Scientist: The target is a DUF488 family protein from Alcaligenaceae: MVGRVFLDRIQNAIHHPAVDHPRVLTDRLWPRGLRKEALGDIQWYKEASPSTELRKVFHAGELDVPAFQIAYTKQLLSEASCLDPLLTLLNNGDITLLTATKDASTSYLSVLKAVLLDRATHRHNVKAP

The starting nanobody, numbered sequentially along its chain, is: QVQLVESGGGLVQAGDSLRLSCAASGRTSSNQVMAWFRQAPGKEREFVAAIIIIIGGTYYADSVRGRFTISKDNAKNTVNLRMNSLKSEDTAIYYCAAARLYRVKTPGSASSYDYWGQGTQVTVSS

Co-folded model of the target and the binder:
């Protein structure tokens, strides 16, 4: 059964006990100021995050937000195997994706969530003729 | 291969609302980005709004942000543009456009869109 995808900041999540589902930090770089022992049961999986190249051009001001989201969507569709660990979790229930960025709902996580749900839904919607 | 048909245009007064619809038919799986452009008499075609179908991300020209809303209806294979607080400068022919994602670097570039509708006239009187 395909679960739901929740988004939150890692700074909030470390102050709350886990719900009965996986929580995954997906940032490529380790958050400044976060100690490793604070993760608890939170997993770290960085392979689906925006590439180093994409992050560099975005932070240099060479891409606006729309262009960044389009490029990141293209990355996720072309590198589909990097989604497999997250899809495995999502196919077994709800998951929470975490980022250190200030606004999780408007971060790259919104793109990742949408692509994950699209991939998971298409797998589940196969019908026999 | 893909056909786009706009509807919902008309004559309204400033301050009114209108809803445009774009019905897609054919191999609609190719419609990964859908957009509205408009062209006023004597002006170049300009970007209005776009939606990236797979992620639901929406993008707006500054001139319409906060007044117009683009949305999709997956059950009907339609993309809608709800236009609130219409102004005389919104008078134009509105075109629906569609593209494959790999063709689009920014949603506002008309050259990225492979499929275009015939257009629907929106006229806003003062």
């Amino acid at each position: 059964m395909v679960g739901r995808v929740f988004l939150d900041r890692i700074q909030n999540a470390i102050h709350h006990p886990a719900v009965d589902h996986p929580r995954v930090l997906t940032d490529r770089l380790w958050p400044r100021g976060l100690r490793k022992e604070a993760l608890g049961d939170i997993q770290w999986y960085k392979e689906a995050s925006p590439s180093t190249e994409l992050r560099k051009v975005f932070h240099a001001g060479e891409l606006d937000v729309p262009a960044f989201q389009i490029a990141y969507t293209k990355q996720l569709l072309s590198e589909a195997s990097c989604l497999d660990p997250l899809l495995t979790l999502l196919n077994n229930g709800d998951i929470t994706l975490l980022t250190a960025t200030k606004d999780a709902s408007t971060s790259y996580l919104s793109v990742l969530k949408a692509v994950l749900l699209d991939r998971a839904t298409h797998r589940h919607n196969v019908k026999a003729p | 291969q893909v056909q786009l048909v706009e509807s919902g245009g008309g004559l309204v007064q400033a301050g009114d609302s209108l809803r445009l619809s774009c019905a897609a038919s054919g191999r609609t799986s190719s419609n990964q980005v859908m957009a509205w452009f408009r062209q006023a008499p004597g002006k170049e075609r300009e970007f209005v709004a776009a939606i990236i179908i797979i992620i639901g991300g929406t993008y707006y020209a500054d001139s319409v942000r906060g007044r117009f809303t683009i949305s999709k209806d997956n059950a009907k294979n339609t993309v809608n543009l709800r236009m609130n607080s219409l102004k005389s400068e919104d008078t134009a022919i509105y075109y629906c456009a569609a593209a494959r994602l790999y063709r689009v670097k920014t949603p506002g570039s008309a050259s990225s869109y492979d499929y275009w509708g015939q257009g629907t006239q929106v006229t806003v009187s003062s």

Colleague: All structures and binding outcomes here are computed, with no experiment behind them.

Scientist: Would I54→Y with I55→S, in the binder's CDR2, make predicted binding worse or better?

Colleague: Far worse. In the starting design, our template, I54 rests against the target's D118, and I55 against its V111 and A114. The variant has no reliable pose. A bulky ring may crowd that helix, or serine may leave its hydrophobic patch uncovered, but the pair doesn't separate these possibilities.

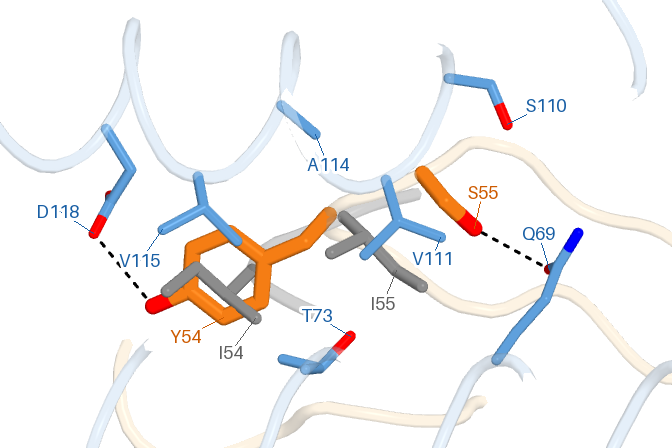
I54→Y and I55→S near target V111, A114 and D118, with old side chains gray, new ones orange and target residues blue. These views use one predicted model apiece and draw its polar contacts as dashes; the text follows the consensus of the predictions, so the two can differ.

Scientist: Does Y102→F, in CDR3, represent a predicted improvement?

Colleague: No, predicted binding is about the same. Y102 only grazes the target's K74, whereas phenylalanine, lacking the hydroxyl, lies against K74 and L77. The closer contact brings no clear gain, so the template keeps tyrosine.

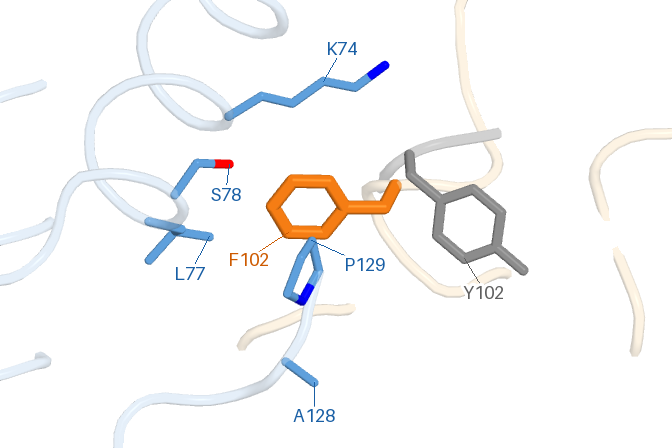
Y102→F near target K74, L77 and S78.

Scientist: True or false: I52→F with I54→L, both in CDR2, makes a weaker predicted binder.

Colleague: True, much weaker. I52 normally meets the target's I70, and I54 its D118, but this variant cannot be placed with confidence. Both new side chains are hydrophobic, so I suspect size or shape, though either substitution could be responsible.

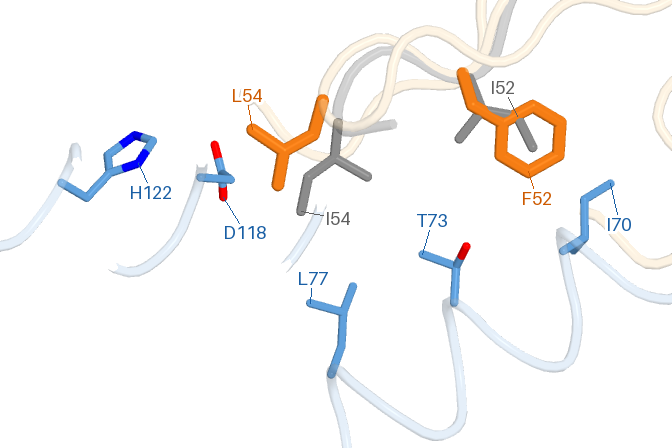
I52→F and I54→L laid onto the template's pose, near target I70, T73 and D118.

Scientist: True or false: I55→M alone would outperform the template in predicted binding.

Colleague: False, it is predicted to underperform badly. With methionine replacing the isoleucine that covers target V111 and A114, no dependable pose emerges. That patch seems to favor a compact, branched side chain over a long, flexible one.

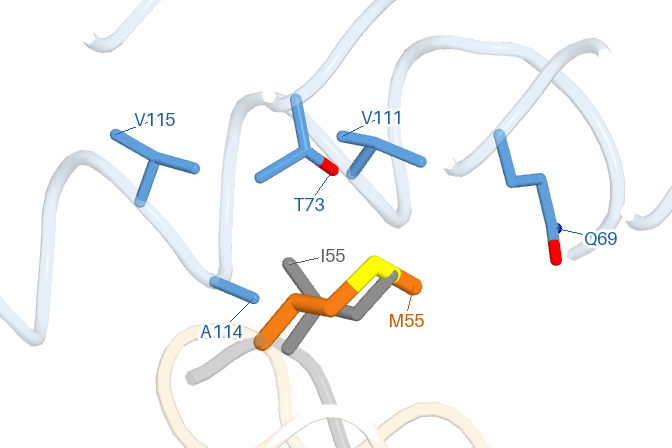
I55→M near target V111, A114 and V115.

Scientist: Would T106→H, in CDR3, make predicted binding worse or better?

Colleague: Better. Threonine has no lasting contact with the target, while histidine hydrogen-bonds to D64 in a target loop. Its longer reach probably lets it donate to a carboxylate that threonine misses. H106 joins the template.

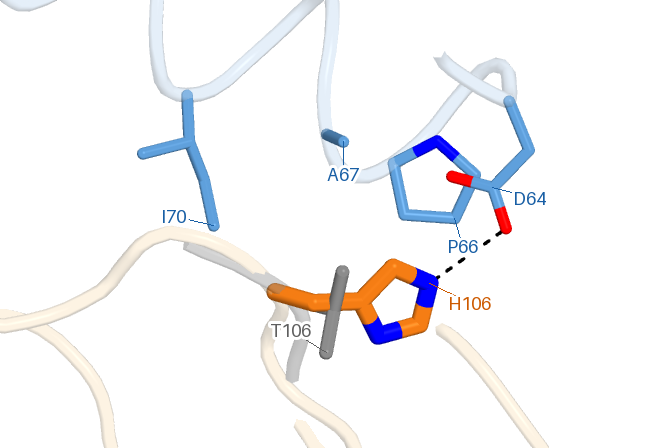
T106→H near target D64, P66 and A67.

Scientist: Is I55→L with Y59→W, both in CDR2, a predicted improvement?

Colleague: No, a large predicted regression. Leucine keeps the target's A114 but trades V111 for V115. Tryptophan preserves tyrosine's contact with target P66 and hydrogen bond to Q69, and also reaches I70. Losing V111 would fit the sensitivity of position 55, but the larger ring may contribute too.

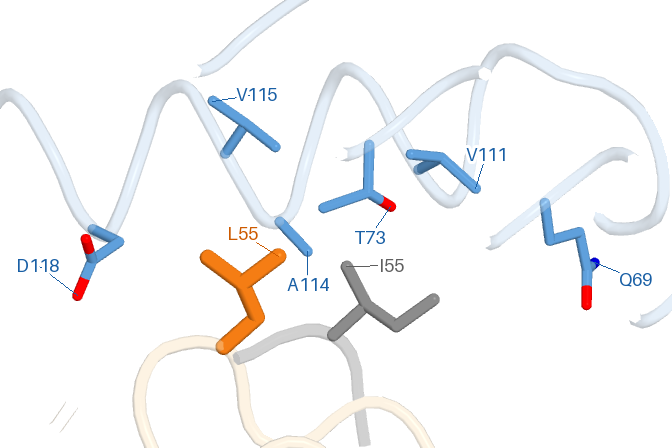
I55→L near target V111, A114 and V115.

Scientist: True or false: I52→F with Y102→D weakens predicted binding.

Colleague: True, and greatly. F52 still meets the target's I70, as isoleucine does. In this template Y102 leans on target K74, but aspartate hardly reaches it, so the opposite charges yield no evident salt bridge. The lost ring may matter, although F52 has now appeared in both this pair and another that fares badly.

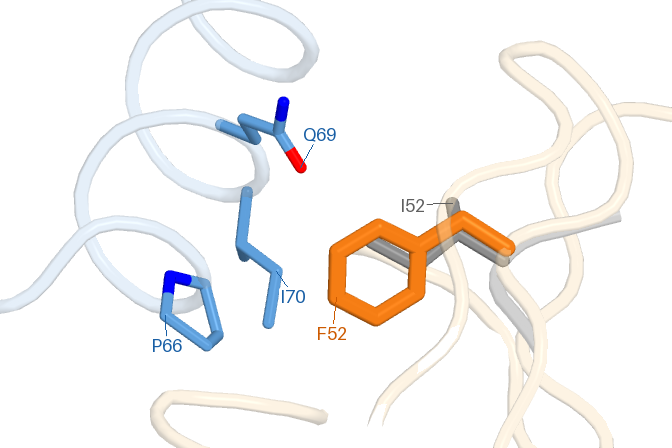
I52→F near target P66, Q69 and I70.

Scientist: True or false: L101→I, in CDR3, would beat the template in predicted binding.

Colleague: True, it is predicted to outperform it. Leucine touches the target's T73 and K74. Isoleucine keeps only T73, but the neighboring binder residue, Y102, now settles against target L77. Branching closer to the backbone may position the loop better along this helix. I101 is carried forward.

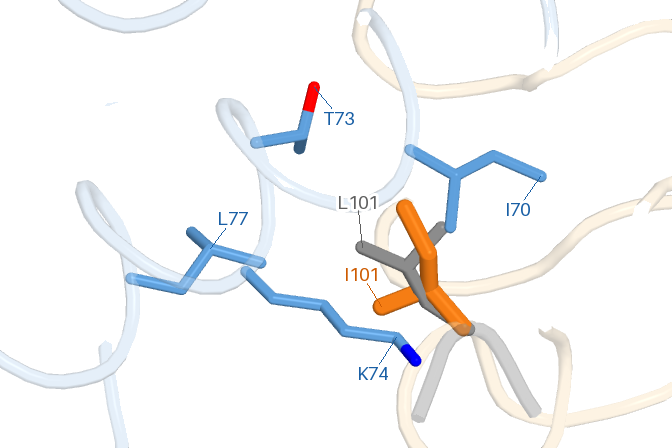
L101→I near target T73, K74 and L77.

Scientist: Would I101→L with Y102→L make predicted binding worse or better?

Colleague: Worse. L101 spreads over the target's I70, T73 and K74, but L102 loses tyrosine's contact with L77 and merely brushes K74. This undoes the previous step and removes the aromatic ring, so both may cost something. Broader contact at 101 doesn't make up for it.

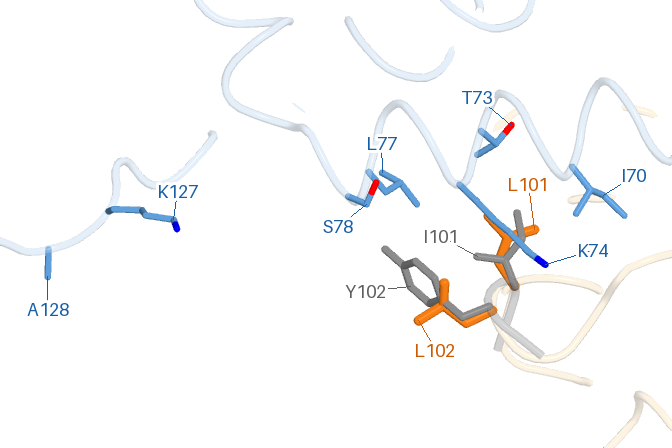
I101→L and Y102→L near target I70, T73, K74 and L77.

Scientist: Does I55→H represent a predicted improvement?

Colleague: No, a predicted regression. I55 here touches the target's Q69, V111 and A114. Histidine keeps Q69 and V111 and hydrogen-bonds to T73, but gives up A114, while binder Y102 slips off target L77. The polar bond apparently cannot replace isoleucine's fit.

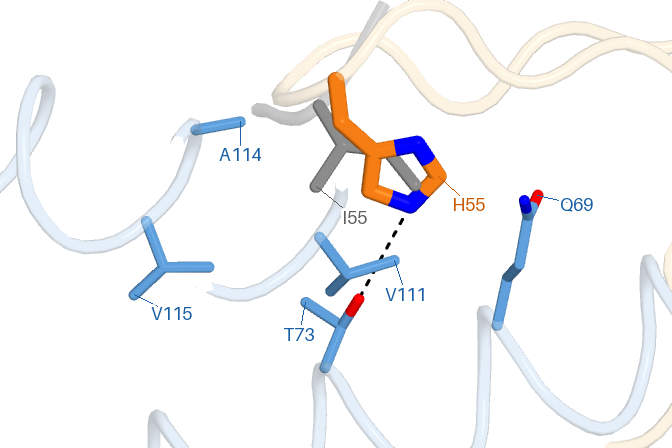
I55→H near target Q69, T73, V111 and A114.

Scientist: True or false: Y102→F with S112→D, both in CDR3, makes a weaker predicted binder.

Colleague: False, it is predicted to be stronger. Phenylalanine keeps tyrosine's contact with target L77 and adds K74, whose long aliphatic stem suits a nonpolar ring. Neither serine nor aspartate at binder position 112 holds a steady contact. Y102→F alone ties on the starting template, so the gain might come from D112, the changed background or their combination. Both enter the template.

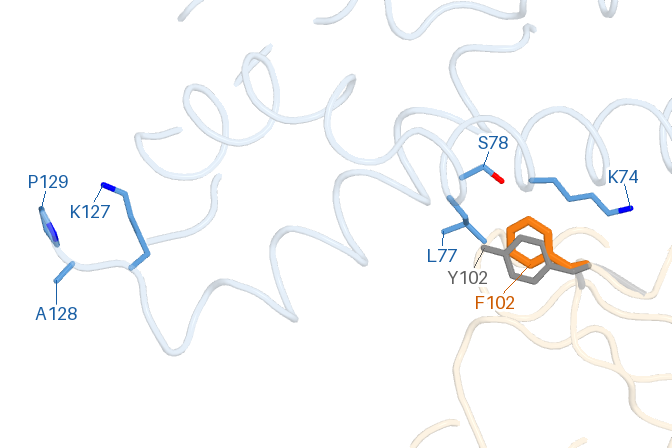
Y102→F near target K74, L77 and S78.

Scientist: True or false: I54→P would outperform the template in predicted binding.

Colleague: False, it is predicted to underperform. I54 lies against the target's V115 and D118, while proline touches T73 instead. Its short ring probably cannot reach the original site, and it also constrains the CDR2 backbone.

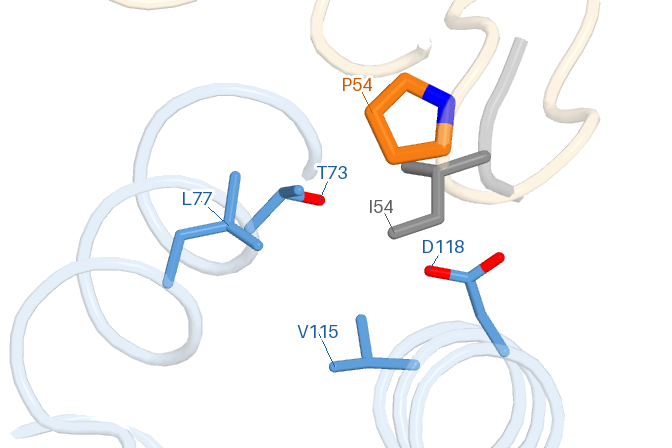
I54→P near target T73, V115 and D118.

Scientist: Would Q32→L in CDR1, with A110→L in CDR3, make predicted binding worse or better?

Colleague: Better. Yet neither binder position has a persistent target contact before or after, so contacts don't explain it. The leucines might support the binder's own loops, but that is a guess, and neither can be credited alone. The template takes both.

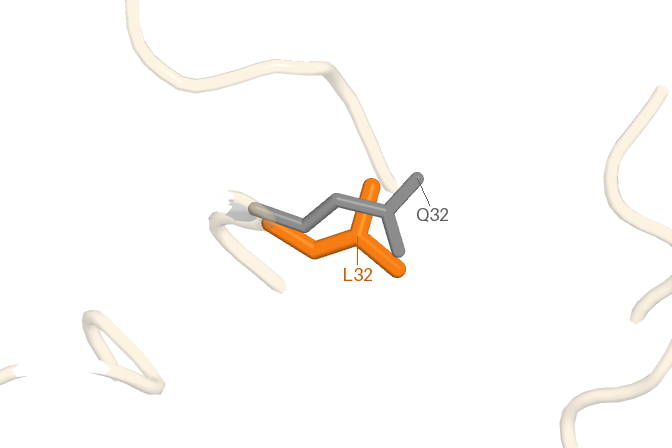
Q32→L, with no target residue close enough to be drawn.

Scientist: Is F102→Y with P107→T, in CDR3, a predicted improvement?

Colleague: No, a predicted regression. Tyrosine loses the target's L77 and only skims K74, and threonine has little of proline's contact with target P66 and I70. Binder V104 also leaves I70, and H106 loses its bond to D64. Proline's rigidity may hold this stretch in place, though the change at 102 could share the blame.

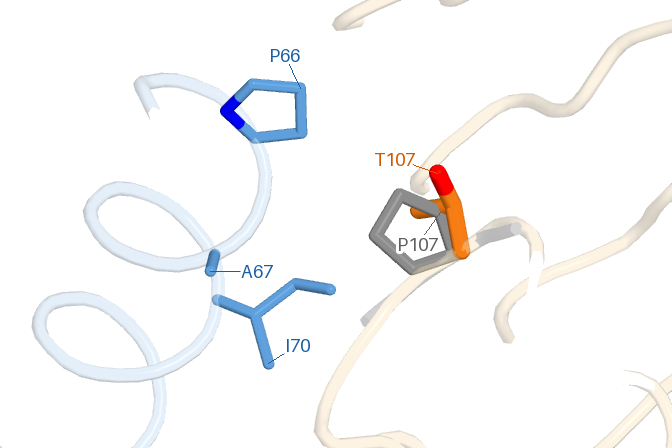
P107→T near target P66, A67 and I70.

Scientist: True or false: I54→S makes a weaker predicted binder.

Colleague: True, far weaker. Serine gives up isoleucine's contact with target D118 and only glances off T73 and A114. Over in CDR3, V104 and P107 both lose target I70. Together with the proline result, this suggests that isoleucine's nonpolar bulk helps seat the whole binder, even though it faces an acidic residue.

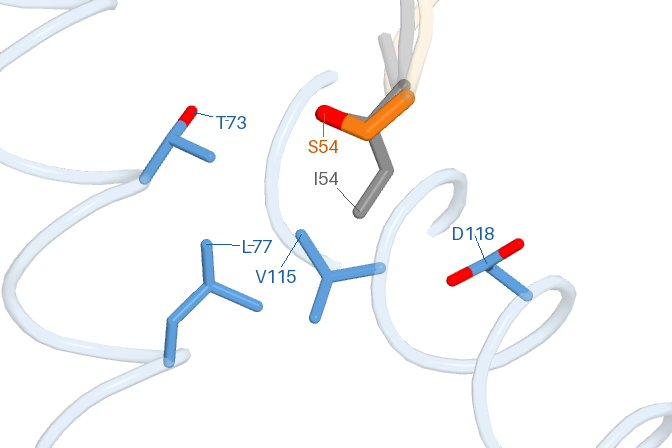
I54→S near target T73, V115 and D118.

Scientist: True or false: I101→L with V104→S, in CDR3, would beat the template in predicted binding.

Colleague: False, it is predicted to fall far short. In the template, I101 meets target T73, while V104 covers I70 and hydrogen-bonds through its backbone to K74. The variant has no trustworthy pose. Serine could still make a backbone bond, but offers little hydrophobic cover. Earlier designs with L101 do hold a pose, which casts suspicion on S104 without isolating it.

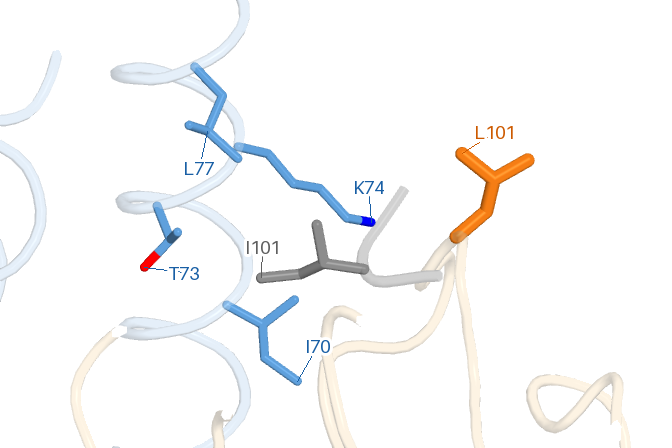
I101→L and V104→S laid onto the template's pose, near target I70, T73 and K74.

Scientist: Which design comes out best overall?

Colleague: The one carrying Q32→L, L101→I, Y102→F, T106→H, A110→L and S112→D. It has a confident modelled interface and is predicted to bind far better than the starting design.

Its sequence is: QVQLVESGGGLVQAGDSLRLSCAASGRTSSNLVMAWFRQAPGKEREFVAAIIIIIGGTYYADSVRGRFTISKDNAKNTVNLRMNSLKSEDTAIYYCAAARIFRVKHPGSLSDYDYWGQGTQVTVSS

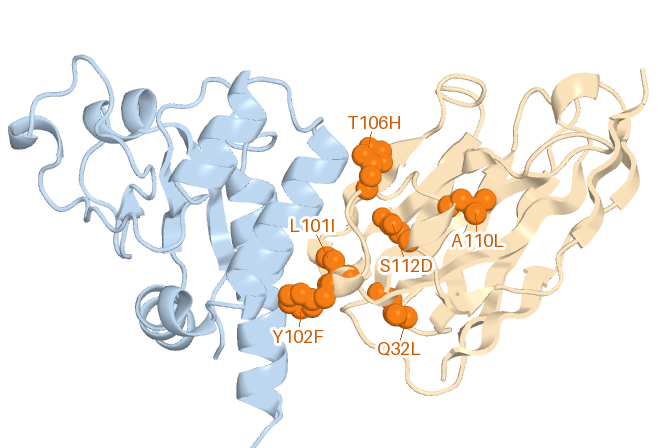
The whole final complex, with the target pale blue, the binder pale orange and side chains that differ from the start as orange spheres.

Scientist: What does this target want from a binder?

Colleague: The predictions favor closely fitted hydrophobic side chains on its helices, with hydrogen bonds around them.

In CDR2, they favor isoleucine at 54, against target D118, and at 55, against Q69, V111 and A114. I52 covers target I70, and Y59 rests on P66 while bonding to Q69. From CDR1, S30 bonds to D118, though no step tests it.

In CDR3, they favor branched I101 on target T73 and an aromatic ring at 102 on K74 and L77. V104 and P107 converge on target I70, with V104's backbone bonding to K74 and P107 also covering P66. H106 supplies a hydrogen bond to D64 and touches A67. L32, L110 and D112 arrive in favorable pairs, but their individual roles are unknown.

The predictions argue against replacing I54 or I55, even with another hydrophobic residue. Larger rings at 52 or 59, nonaromatic residues at 102 and small polar ones at 104 or 107 also look risky, though that evidence comes only from paired substitutions. An added contact is no guarantee of better predicted binding, especially when it comes at the expense of existing packing.